Engineer: The target is GTP-binding protein SAR1A from Pentapetalae: MKVDAVVYLVDSCDKERFAESKKELDALLSDEALTNVPFLILGNKIDISYAASEDKLRYSLGLTNFTTGKGKVNLADSNVRPLEVFMCSIVRKMGYGDGFKWLSQYIK

The starting nanobody, numbered sequentially along its chain, is: EVQLVESGGGLVQAGGSLRLFCAASGFTFSDTIAAWLRQAPGKRREWVALIMPGDSTEYADSVKDRFTISRDNAKNTVSLQMNSLKPEDTAIYFCARQFGGQLLLWGQGTQVTVSS

Modelled complex:
């Protein structure tokens, strides 16, 4: 079974689960089979006023220093695994498309 | 063991239609992320279509308005309706289903060949 990407969906309103989400994500990040696989983290439910901000989610998941940038940067030259957080609302159909467009440039 | 089996491919004339199916066994996938990807000979694998929890969708620009991804959770299947097919759509098409935070790409795929 071959994995070409990790897409990790997080409920940005469920702050009680952030520690568990961090534990799950850390396990994926440490998996040797995934060392060359791009990671897309989707912070869902931004349509809800008390949802965590992108910065809060990045901090809670331990990603403040891990993300590689949302621009058109050639990450292959830097030898770092592509990883980014995109905030989205599945109900409002917002944000996840941009995340997948970002992800698609690294699918091999 | 979890298995994903793609089917529905074949040879079709340009302008024609095909419907691809992705059946899963060994695990019942819930309302999670699913996708179709494709790989043409000598080219990199590219994302084609995406369906999110709650059935919101997104498509690569090259197939937008021609392809439609859908799913049937009761049958544990995902499908891709492909209309107005072009020779550049010729590729092996792969289904991916999310499991444990991972987007799983598995199996042989199904060949779609579009002749001009």

Analyst: All structures and outcomes here come from computational prediction, so real binding may differ.

Engineer: The first variant combines T57→V, Q98→M and L103→Y in the binder. What do the original residues touch?

Analyst: T57, in CDR2, hydrogen-bonds through its backbone to target Y96. In CDR3, Q98 bonds to the backbone of target V7, and L103 pairs backbone to backbone with target A5. The calculation strongly disfavors the variant. It yields no reliable binding arrangement, and the blame cannot be assigned to any one mutation.

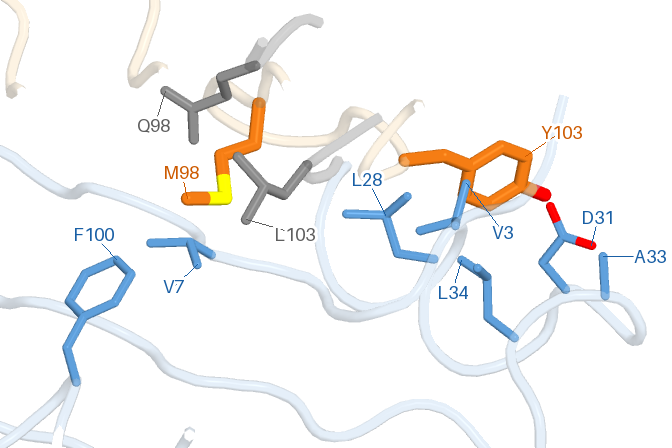
L103→Y and Q98→M overlaid on the earlier pose near target V3, V7 and F100, with old side chains gray, new ones orange and target residues blue. Throughout, dashed lines are the polar contacts of just the one model drawn; some don't hold up in repeat predictions, and the text doesn't count them.

Engineer: What about I33→D, in CDR1?

Analyst: I33 rests against target V7 and F100. With aspartate, the design ranks far worse and cannot be placed with confidence. A charged group would probably lose its water against these hydrophobic residues and get no polar partner in return.

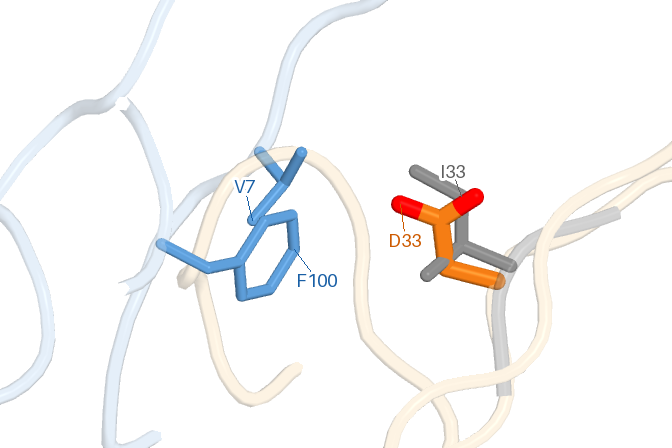
I33→D overlaid on the earlier pose, beside target V7 and F100.

Engineer: How does M52→F fare in CDR2?

Analyst: M52 lies against target I90 and Y96. The mutation is predicted to impair binding. Phenylalanine reaches the same residues, and contacts appear elsewhere, including binder W47 against target F100, but binder S56 loses its hydrogen bond to the backbone of target I90. A rigid ring may fit less easily than flexible methionine and shift the loop.

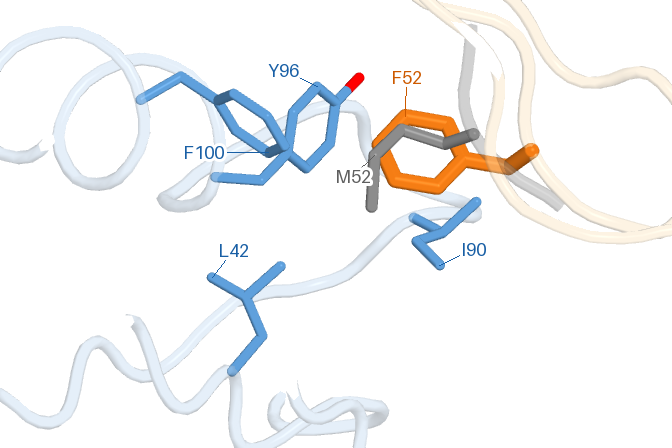
M52→F among target L42, I90, Y96 and F100.

Engineer: And L50→Y, in the same loop?

Analyst: L50 contacts target Y96 and F100. This variant ranks worse. Tyrosine keeps only F100, and although binder L105 gains contact with target V3, the bond from binder S56 to target I90 disappears. The ring may be too bulky for the space.

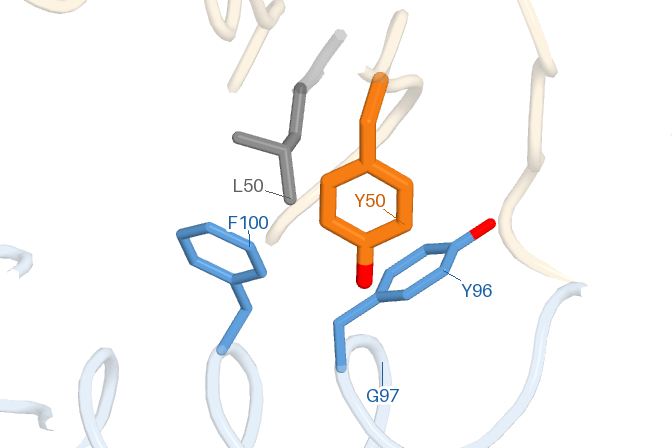
L50→Y near target Y96, G97 and F100.

Engineer: What does T57→L do?

Analyst: T57 has that backbone hydrogen bond to target Y96. Predicted binding is essentially unchanged, so the starting sequence remains the best design so far. Leucine only grazes Y96, while binder R45 and W47 pick up contacts with target I107 and F100, respectively. Those gains may offset the lost bond, or the threonine may simply matter little.

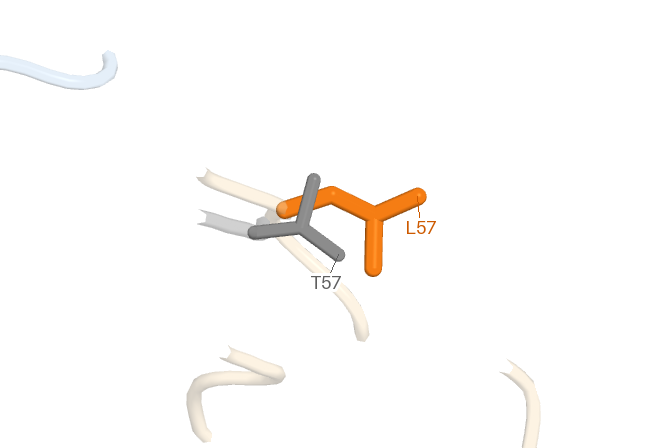
T57→L, with no target residue close enough to be drawn.

Engineer: Take P53→F, G101→K and L105→M together.

Analyst: P53, in CDR2, lightly touches target L9 and I90. In CDR3, G101 shares a backbone hydrogen bond with target V7, and L105 brushes target M1, K2 and D4. The variant ranks about the same and is not kept. F53 settles against L9 and I90, but K101 only skims V7, M105 stays loosely engaged, and binder Q98 loses its bond to V7. Gains and losses may cancel, though their separate effects are unknown.

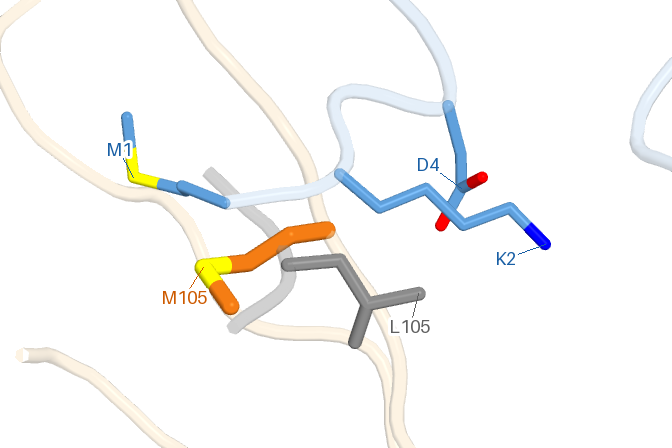
L105→M beside target M1, K2 and D4.

Engineer: What happens with L50→F?

Analyst: The leucine sits against target Y96 and F100. The calculation disfavors the replacement. Like tyrosine, phenylalanine retains just the F100 contact. Since it has no hydroxyl, the shared problem is probably the size or shape of the ring.

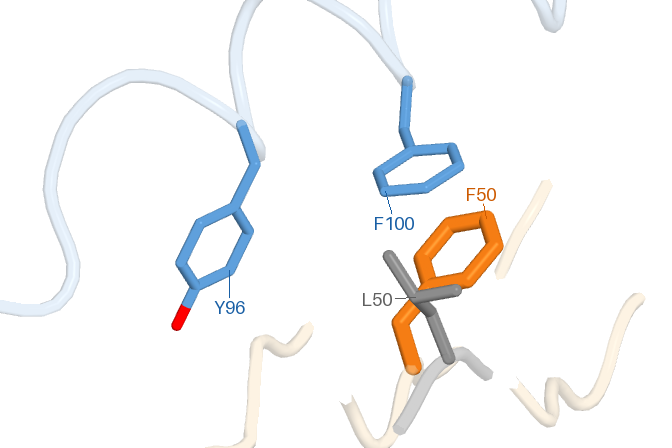
L50→F next to target Y96 and F100.

Engineer: And L103→D in the binder's CDR3?

Analyst: L103 makes the backbone pairing with target A5. Predicted binding is greatly reduced, and no dependable pose emerges. Aspartate can in principle form the same backbone bond, so its side chain is the likely problem. It would bring a negative charge close to hydrophobic V3 and A5 and acidic D31 on the target.

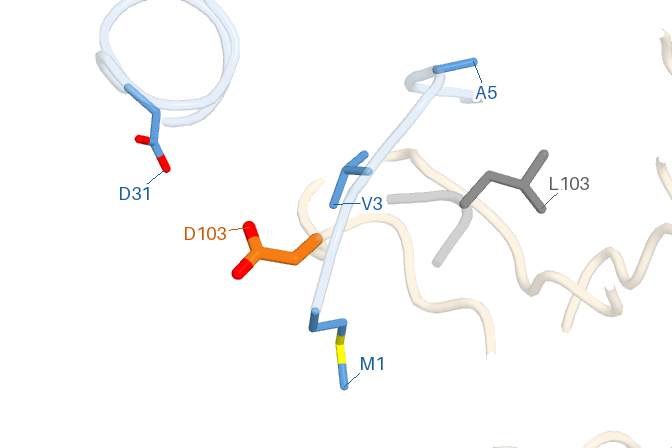
L103→D overlaid on the earlier pose, near target M1, V3, A5 and D31.

Engineer: How about L50→I?

Analyst: Again the starting point is leucine against target Y96 and F100. The ranking hardly moves, and the mutation is not adopted. Isoleucine keeps F100, while binder L104 and L105 gain contacts with target V7 and V3, respectively. It gives up Y96 just as the rings do, which suggests that their bulk matters more than that lost contact.

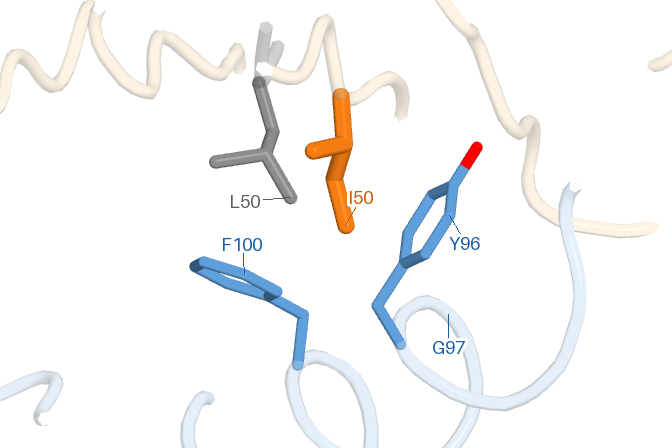
L50→I near target Y96, G97 and F100.

Engineer: Consider I33→M, M52→R and E58→K in one variant.

Analyst: I33 contacts target V7 and F100, M52 contacts target I90 and Y96, and E58, in CDR2, lies against target G97. The combination ranks far worse, with no trustworthy model of the complex. Placing arginine on a hydrophobic patch and reversing the charge at position 58 could both be costly, but none of these mutations is tested alone.

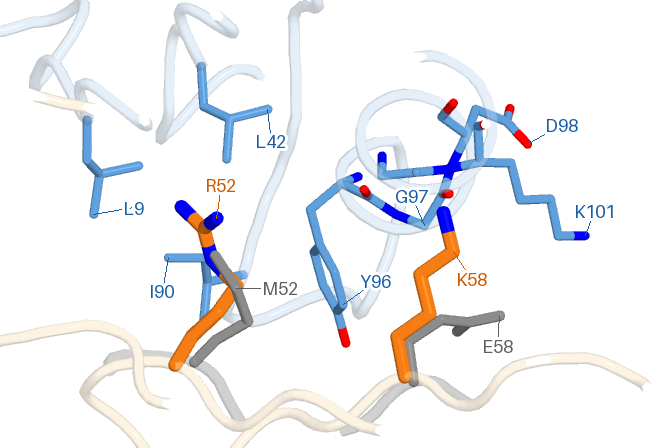
M52→R and E58→K overlaid on the earlier pose, near target I90, Y96, G97 and K101.

Engineer: What about M52→Y and E58→S with Q102→S?

Analyst: M52 meets target I90 and Y96, E58 meets target G97, and Q102, in CDR3, lies against target V3 and L28. Together the mutations are predicted to impair binding, and the pose is uncertain. Another ring at position 52 could contribute, as could the shorter reach of the serines, but the causes cannot be separated.

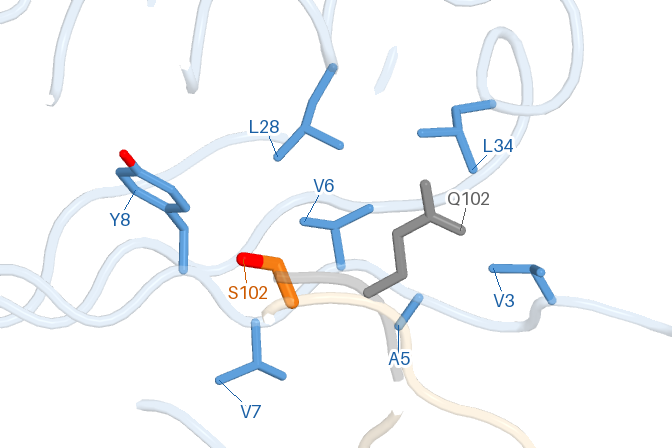
Q102→S near target V3, L28 and L34.

Engineer: How does the binder respond to L103→Q?

Analyst: The leucine's backbone bonds to target A5. Predicted binding stays about level, so the starting sequence is still the best design so far. Glutamine rests against target V3 instead, and binder L104 gains contact with target V7. Set beside aspartate, this suggests that a flexible, neutral polar side chain is easier to accommodate than a short, charged one.

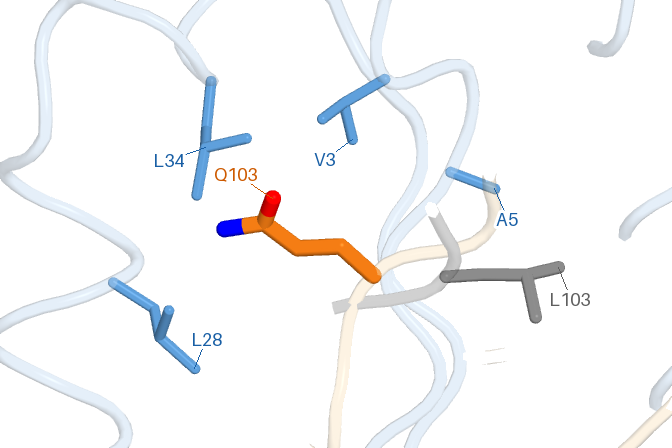
L103→Q among target V3, A5, L28 and L34.

Engineer: And G101→R?

Analyst: Glycine offers only its backbone hydrogen bond with target V7. The variant ranks better and becomes the best design so far. Arginine lies along target Y8 and L28 and forms a salt bridge with target E24, while binder W106 gains contact with target K2. It probably helps by covering surface that glycine cannot reach. The earlier lysine brought no net gain, but it came with other mutations and hardly engaged the target.

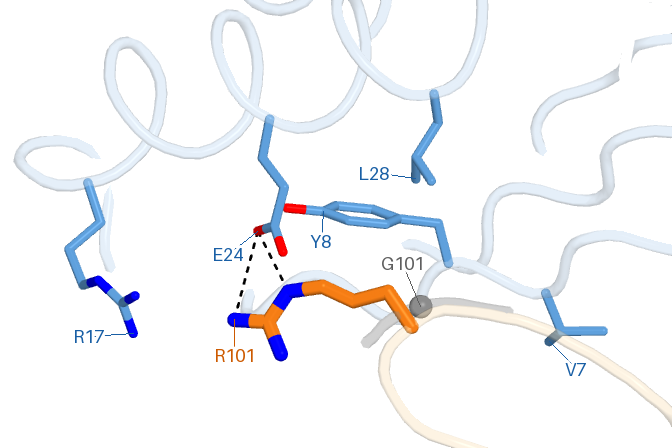
G101→R near target V7, Y8, E24 and L28.

Engineer: With R101 in place, what does L103→Y do by itself?

Analyst: Binder L103 now nestles against target A5. The mutation is strongly disfavored by the calculation, which finds no convincing pose. Tyrosine is probably too large to sit here without disturbing the loop's pairing with the target strand. It may also account for the first variant's result, although the background differs.

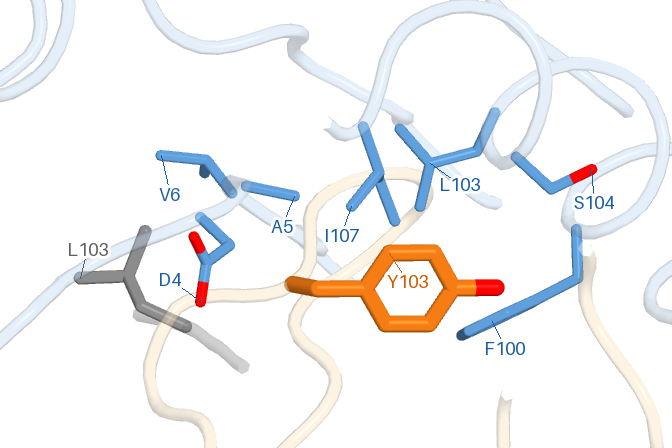
L103→Y overlaid on the earlier pose, near target D4, A5, V6 and F100.

Engineer: What about Q102→R, also on top of R101?

Analyst: In this background, Q102 has only glancing contact with target V3, L28 and L34. Predicted binding improves, making the design with both arginines the best so far. R102 forms a salt bridge with target D4 and leans on target L34. Its long chain seems suited to a spot where hydrophobic surface adjoins acidic residues.

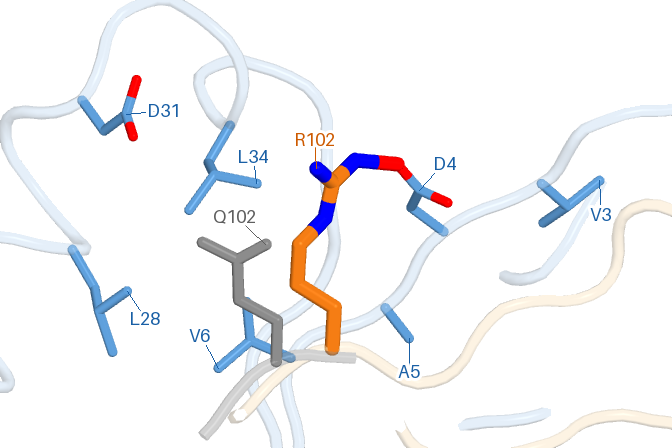
Q102→R near target V3, D4, D31 and L34.

Engineer: From that design, how do L50→T, R101→N and L104→G fare together?

Analyst: L50 contacts target Y96 and F100. R101 has a backbone bond with target V7, contacts with Y8 and L28, and the salt bridge to E24. L104, in CDR3, just brushes target V3 and D4. The variant ranks better, and all three mutations are carried forward.

T50 holds on to F100, and G104 lightly touches target K2 and D4. N101 keeps the V7 bond and the Y8 and L28 contacts without the salt bridge, so that charge pair appears dispensable. In the framework, binder V2, L37 and W47 gain contacts with target M1, S104 and G97, respectively. Binder S56 loses touch with target K93, and Q98 loses its bond to target V7. Smaller side chains may let the binder seat more closely, but no single mutation can be credited.

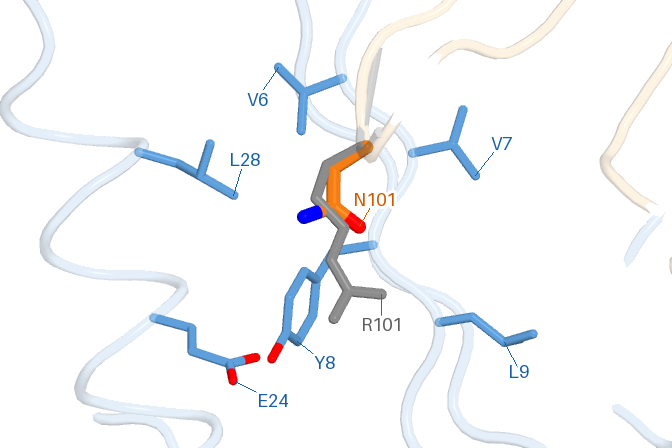
R101→N near target V7, Y8, E24 and L28.

Engineer: Which design is best overall?

Analyst: This last one, with L50→T, G101→N, Q102→R and L104→G relative to the start. It ranks far better than the starting design, and its interface is predicted with confidence.

Its sequence is: EVQLVESGGGLVQAGGSLRLFCAASGFTFSDTIAAWLRQAPGKRREWVATIMPGDSTEYADSVKDRFTISRDNAKNTVSLQMNSLKPEDTAIYFCARQFGNRLGLWGQGTQVTVSS

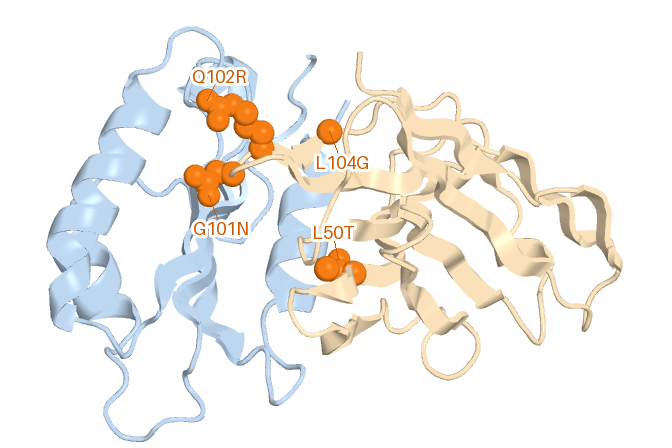
The final complex, with the target pale blue, the binder pale orange and the side chains that differ from the start as orange spheres.

Engineer: So what does this target want from a binder?

Analyst: The predictions favor a CDR3 that runs along the target's strand from D4 to V7, held by backbone hydrogen bonds from binder positions 101, 103 and 105. Position 101 does well with a side chain that reaches target Y8 and L28, and it need not be charged. Position 102 favors arginine, whose acidic partner is target D4 in one model and D31 in the final one. Position 103 suits leucine and tolerates glutamine.

The other main patch surrounds target I90, Y96 and F100. There the predictions favor hydrophobic I33, flexible M52 and a compact, nonaromatic residue at position 50. In the final model, binder S56, T57 and E58 add hydrogen bonds, while framework R45, W47 and W106 extend the contact to target K108, F100 and K2, respectively.

The changes to avoid, by these predictions, are aspartate at binder position 33 or 103 and aromatic rings at 50, 52 or 103.